The binder covers a mixed surface on a DUF3846 domain-containing protein from Marinobacter, where a short helix, strands and loops present aromatic rings and leucines among charged side chains. Two binder helices lie across it. Every structure here is predicted, and every verdict on binding is computed from those models rather than measured.

Target: MTNPERTAILIDPAKRTVTEVPYDGTSARFKELTGSERMEATPVINAGPGGRLDEEGFYIEGENLFEGYQYDDSILYDGDALFEHFSFFRFPLYPELVAGPVLIAGVDQDGKSCAPGITAADLQKHITWLGMSPA

Starting binder: PDFSPPKRRLSAQALEAQRRRERVEALETLVELLDDLLALMDRFINGDPTDKLLARIEKKYEAVKAYVDRVEAAQAQ

Substitutions are always in the binder, and the residues they contact are the target's. Each mutant is built on, and compared with, the best design so far.

Leu33, on the first helix, rests against the target's Phe88 and Leu97. Does Leu33Ala damage predicted binding?

Result: It does; predicted binding suffers. The model cannot place the binder reliably, probably because alanine is too short to fill this hydrophobic space.

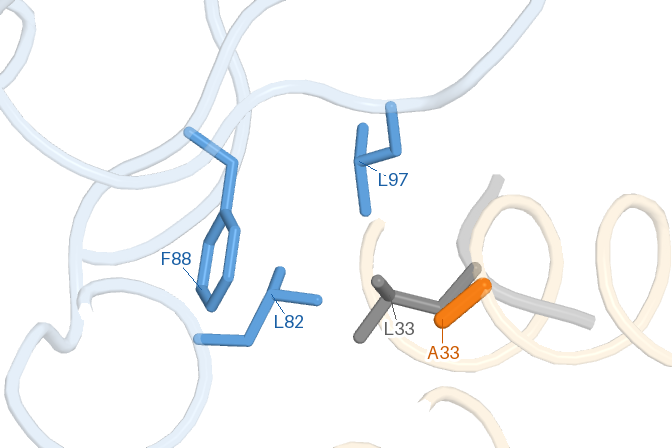
Leu33Ala near Leu82, Phe88 and Leu97, with the old side chain gray, the new one orange and target residues blue. These views use one predicted model apiece and draw its polar contacts as dashes; the text follows the consensus of the predictions, so the two can differ.

Tyr67, on the second helix, lies against Phe86, Phe88 and Met132. How does Tyr67Asn affect recognition of the target?

Result: Predicted recognition suffers, and no dependable binding arrangement emerges. A small polar amide is presumably a poor replacement for a ring among these greasy neighbours.

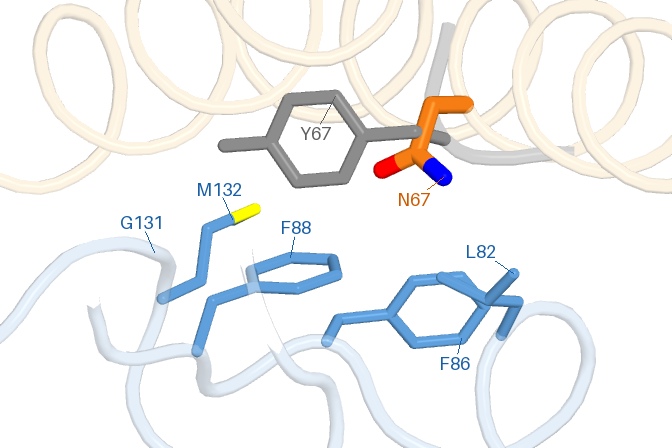
Tyr67Asn laid onto the earlier pose, near Phe86, Phe88 and Met132.

Thr29 touches Phe88 and Gly131, hydrogen bonding to the latter's backbone, while Leu33 meets Phe88 and Leu97. Is Thr29Arg/Leu33Val likely to gain or lose affinity?

Result: It is predicted to lose affinity, and its placement is uncertain. Arginine's bulk and charge or valine's shorter reach could be responsible.

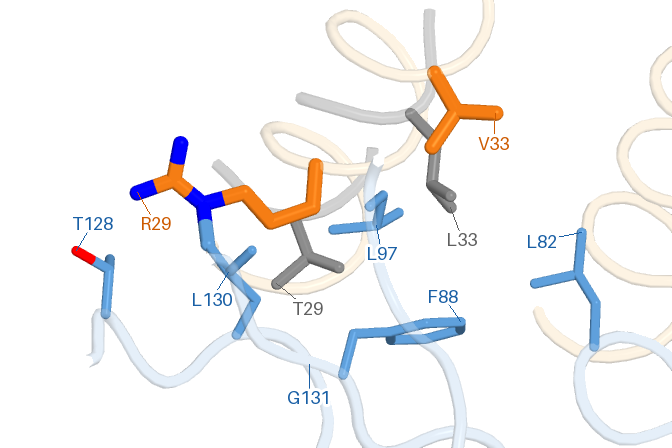
Thr29Arg/Leu33Val near Phe88, Leu97, Leu130 and Gly131.

Gly47 has no consistent target contact, and Ala66 only grazes Phe86. What does Gly47Lys/Ala66Ser do to target engagement?

Result: Predicted engagement is much stronger, and both substitutions are kept. Lys47 lies against Glu56 and Phe58, and Ser66 against Phe83. Elsewhere, binder Lys59 gains a salt bridge to Asp80, and binder Glu32 and Arg70 gain backbone hydrogen bonds with Arg90 and Leu82, respectively. The binder gives up its Glu25 bridge to Arg16, Thr29 packing on Gly131 and Leu33 packing on Phe88. It seems to settle differently, though neither substitution can be credited alone.

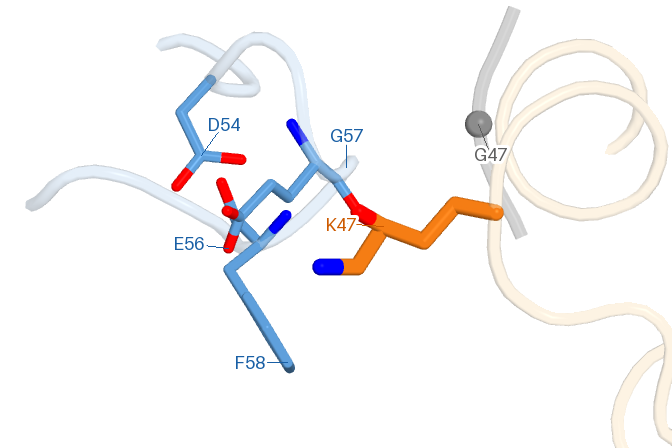
Gly47Lys near Asp54, Glu56 and Phe58.

Glu32 holds the target's Arg90 through a salt bridge, packing and a backbone hydrogen bond; Ala39 brushes Leu53. Is the effect of Glu32Lys/Ala39Met on affinity positive, negative or null?

Result: Strongly negative in the prediction, with no trustworthy pose. Lysine facing arginine would turn attraction into repulsion, although the larger methionine may contribute.

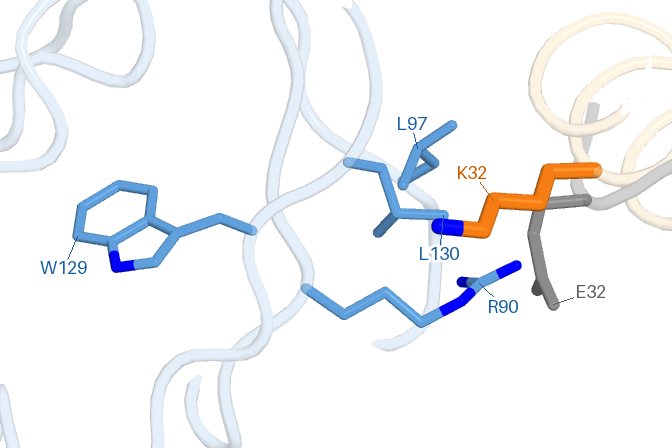
Glu32Lys laid onto the earlier pose, near Arg90, Leu97 and Leu130.

Leu33 now touches Leu97, and Arg56 forms a salt bridge with Glu96. Does Leu33Tyr/Arg56Ile improve on the best design so far?

Result: No, predicted binding declines sharply, and the model finds no convincing fit. Tyrosine may crowd the leucine's space, and isoleucine cannot pair with a carboxylate.

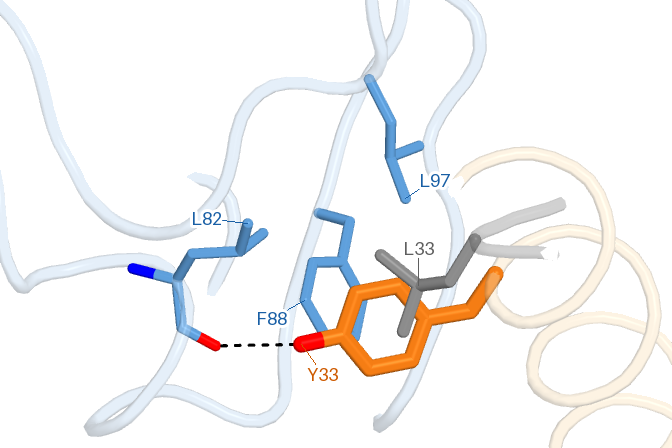
Leu33Tyr near Leu82, Phe88 and Leu97.

Glu25 now hydrogen bonds to Ser133, while Leu27 makes no regular target contact. Does Glu25Asp/Leu27Met harm binding?

Result: It doesn't; predicted binding improves, and both substitutions carry forward. Asp25 only skims Gly131, and Met27 stays out of the interface, so the contacts do not explain the gain.

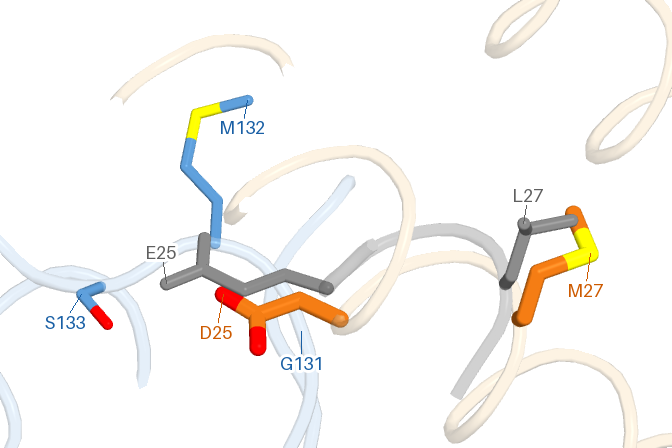
Glu25Asp/Leu27Met near Gly131, Met132 and Ser133.

Thr29 sits against Phe88 and hydrogen bonds to the Gly131 backbone. How does Thr29Val change recognition?

Result: Predicted recognition improves greatly, giving a new best design so far. Val29 packs against both Phe88 and Leu130. Nearby, binder Glu32 trades its packing and backbone hydrogen bond with Arg90 for contact with Leu97. Valine is shaped like threonine, with a methyl replacing the hydroxyl, so this site apparently values a nonpolar fit above the hydrogen bond.

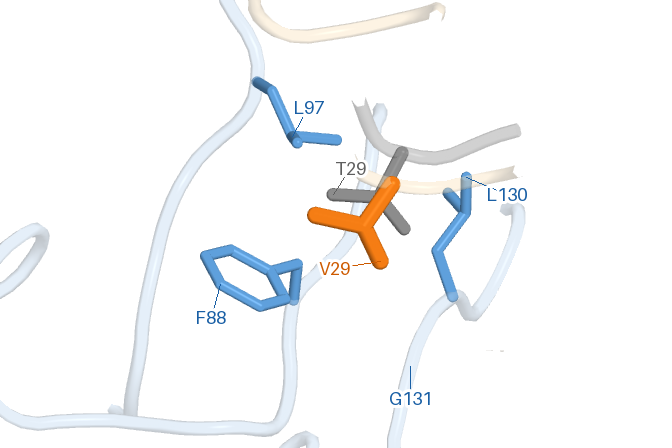
Thr29Val near Phe88, Leu97, Leu130 and Gly131.

Glu28 lightly touches Leu130. Arg70 hydrogen bonds to the backbones of Leu82, Phe83 and His85, and leans on Phe83, Glu84 and Phe86. Should Glu28Asp/Arg70Glu gain or lose affinity?

Result: It is expected to lose a great deal. Asp28 still brushes Leu130, but Glu70 retains only Phe86. Position 70 is the likelier cause: arginine can donate hydrogen bonds to backbone carbonyls at the end of a helix, whereas glutamate cannot.

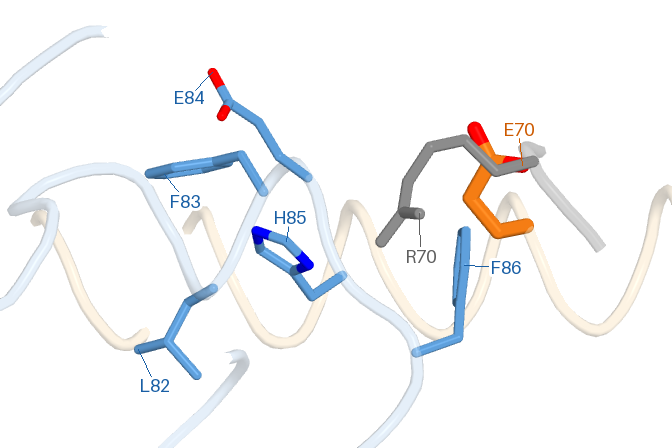
Arg70Glu near Leu82, Phe83, Glu84, His85 and Phe86.

Leu40 makes only glancing contact with Glu96. What follows for engagement from Leu40Val?

Result: Predicted engagement is much weaker, with no reliable placement. So faint a contact does not explain this; perhaps leucine supports the binder's own fold, as valine suits helices less well.

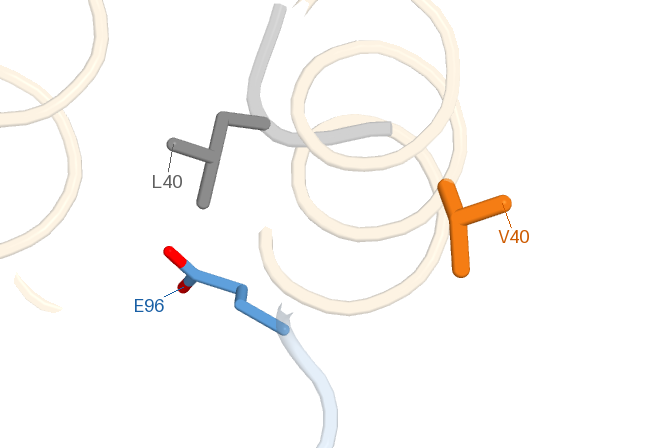
Leu40Val laid onto the earlier pose, near Glu96.

Ser66 rests on Phe83. Is the effect of Ser66Leu on affinity positive, negative or null?

Result: Strongly negative, by prediction. Leu66 still meets Phe83, but binder Arg70 loses its hydrogen bond to Leu82 and its packing against Phe83 and Glu84. The extra bulk probably displaces that arginine, a turn along the helix.

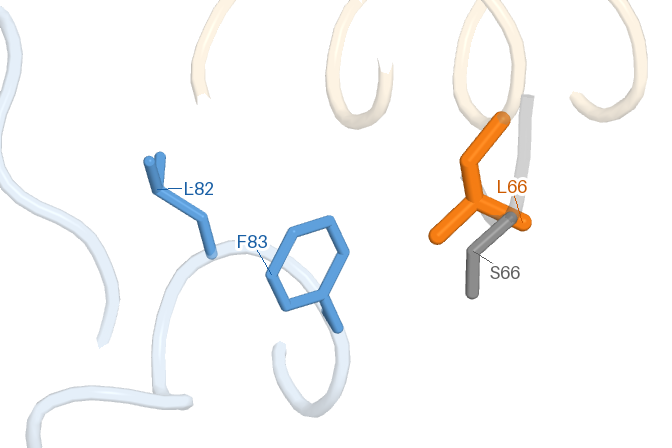
Ser66Leu near Leu82 and Phe83.

Lys59 bridges to Asp80, hydrogen bonds to the Gly79 backbone and touches Phe83; Arg70 holds the backbones of Leu82, Phe83 and His85. Does Lys59Arg/Arg70Phe bind better than the best design so far?

Result: No, predicted binding declines. Arg59 keeps both polar links but leaves Phe83, and binder Asp25 slips off Gly131. Phe70 packs against Phe86 and Met132, which seemingly cannot make up for arginine's hydrogen bonds, though the substitutions are not separated.

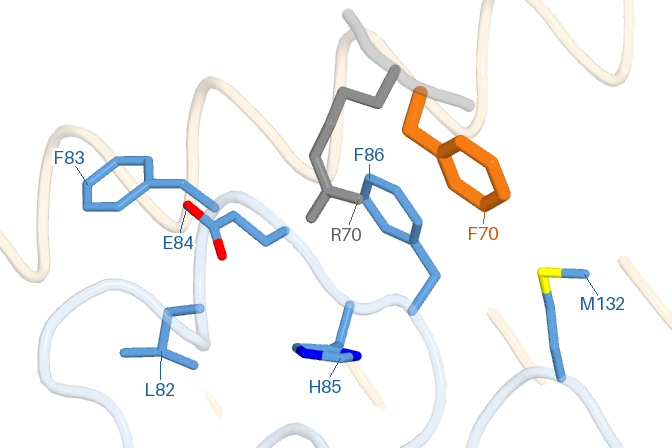
Arg70Phe near Leu82, Phe83, His85, Phe86 and Met132.

Val29 nestles against Phe88 and Leu130. Does Val29Tyr damage binding?

Result: It does; predicted binding suffers badly, and the pose becomes uncertain. A site that suits valine probably lacks room for a phenol ring.

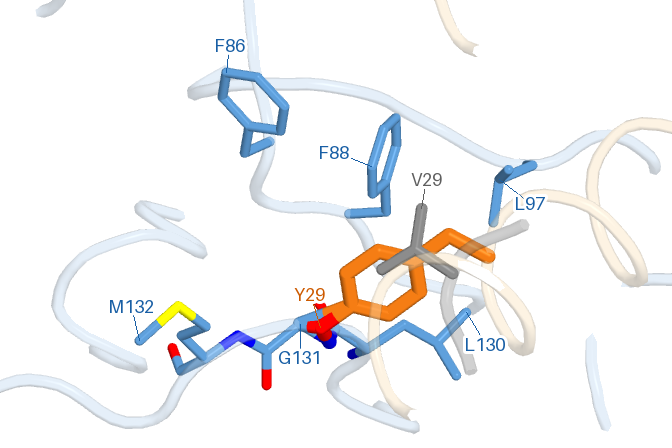
Val29Tyr near Phe88, Leu97, Leu130 and Gly131.

Tyr67 now lies against Phe88, while Ala74 has no lasting target contact. What does Tyr67Asp/Ala74Met do to recognition?

Result: Predicted recognition suffers severely. The binder adopts a different pose, in which neither new residue steadily touches the target. Together with Tyr67Asn, this suggests that small polar groups cannot stand in for the ring.

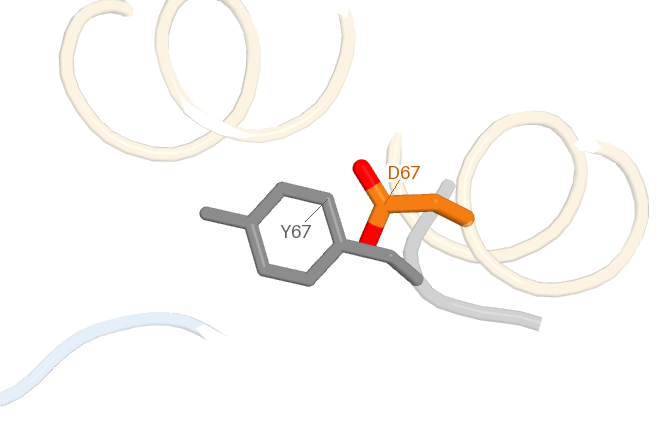
Tyr67Asp, with the earlier binder laid onto the mutant's pose.

Val29 contacts Phe88 and Leu130, and Lys52 just reaches Glu56. Is Val29Pro/Lys52Arg likely to gain or lose affinity?

Result: It is predicted to lose affinity. Pro29 keeps both partners and adds Gly131, while Arg52 makes no stable contact. Binder Leu33 and Val71 pick up Phe88 and Phe86, respectively, and Asp25 loses Gly131. The added packing evidently is not enough; proline, lacking a backbone NH, may strain the helix.

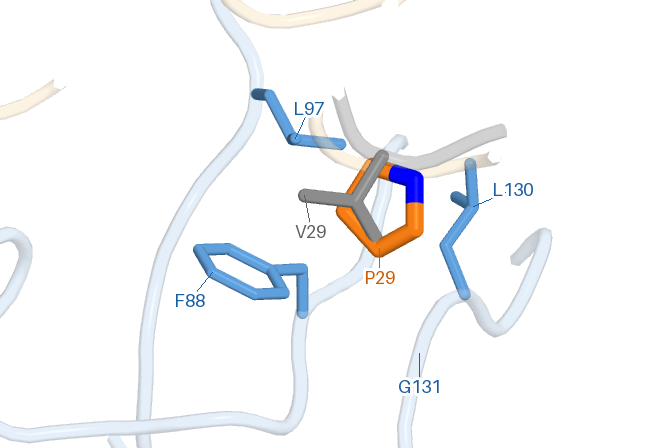
Val29Pro near Phe88, Leu97, Leu130 and Gly131.

Glu32 bridges to Arg90 and lies against Leu97 and Leu130; Arg43 grazes Glu56. What is the consequence of Glu32Gly/Arg43Lys for engagement?

Result: Predicted engagement is weaker. Gly32 offers only a backbone hydrogen bond to Arg90, and Lys43 makes no consistent contact. Binder Val71 gains Phe86, but Lys59 loses its bridge to Asp80. Removing glutamate's charge and packing is the likelier cause.

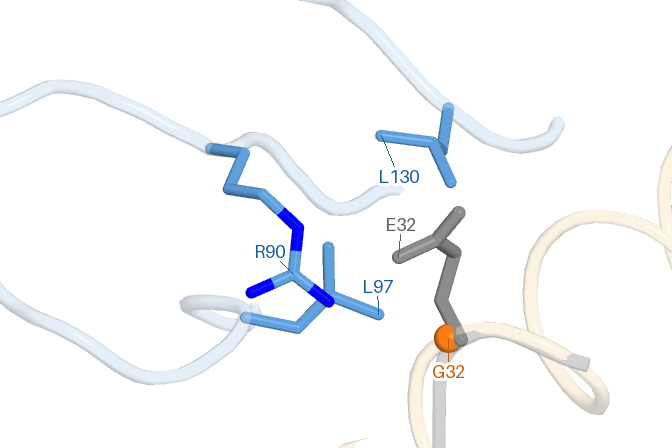
Glu32Gly near Arg90, Leu97 and Leu130.

The best design overall is the one reached with Thr29Val, which also carries Glu25Asp, Leu27Met, Gly47Lys and Ala66Ser. Its interface is modelled with confidence, and its predicted binding is far better than the starting binder's.

Final binder: PDFSPPKRRLSAQALEAQRRRERVDAMEVLVELLDDLLALMDRFINKDPTDKLLARIEKKYEAVKSYVDRVEAAQAQ

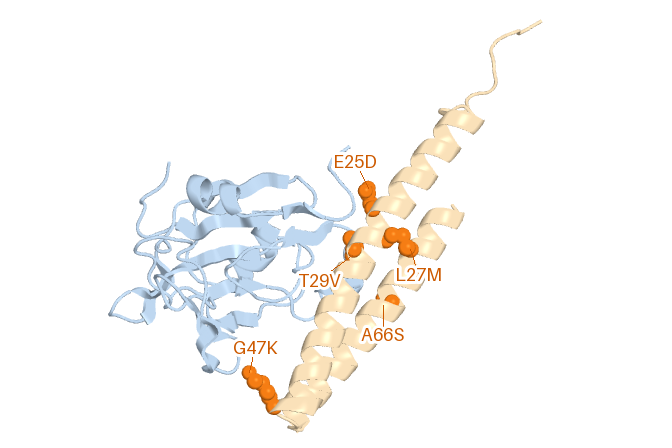
The final complex, target pale blue and binder pale orange, with side chains that differ from the start as orange spheres.

What, then, does this target want? The predictions favor close-fitting hydrophobic side chains over its Phe88, Leu97 and Leu130: valine at binder position 29, leucine at 33 and tyrosine at 67. Against its Phe83 they favor small residues, Ala63 and Ser66, with room for binder Arg70 to reach the backbones of Leu82, Phe83 and His85.

Around this core, the favored design matches charges. Binder Glu32 and Asp36 pair with the target's Arg90, binder Arg56 and Lys60 with its Glu96, and binder Lys59 with its Asp80, although none of these is tested alone. The predictions argue against bulk at 29 or 66, shrinking Leu33, small polar residues at 67 and trading Leu40 for valine. Less directly, from paired substitutions, they discourage proline at 29 and removing or reversing the charge at 32 or 70.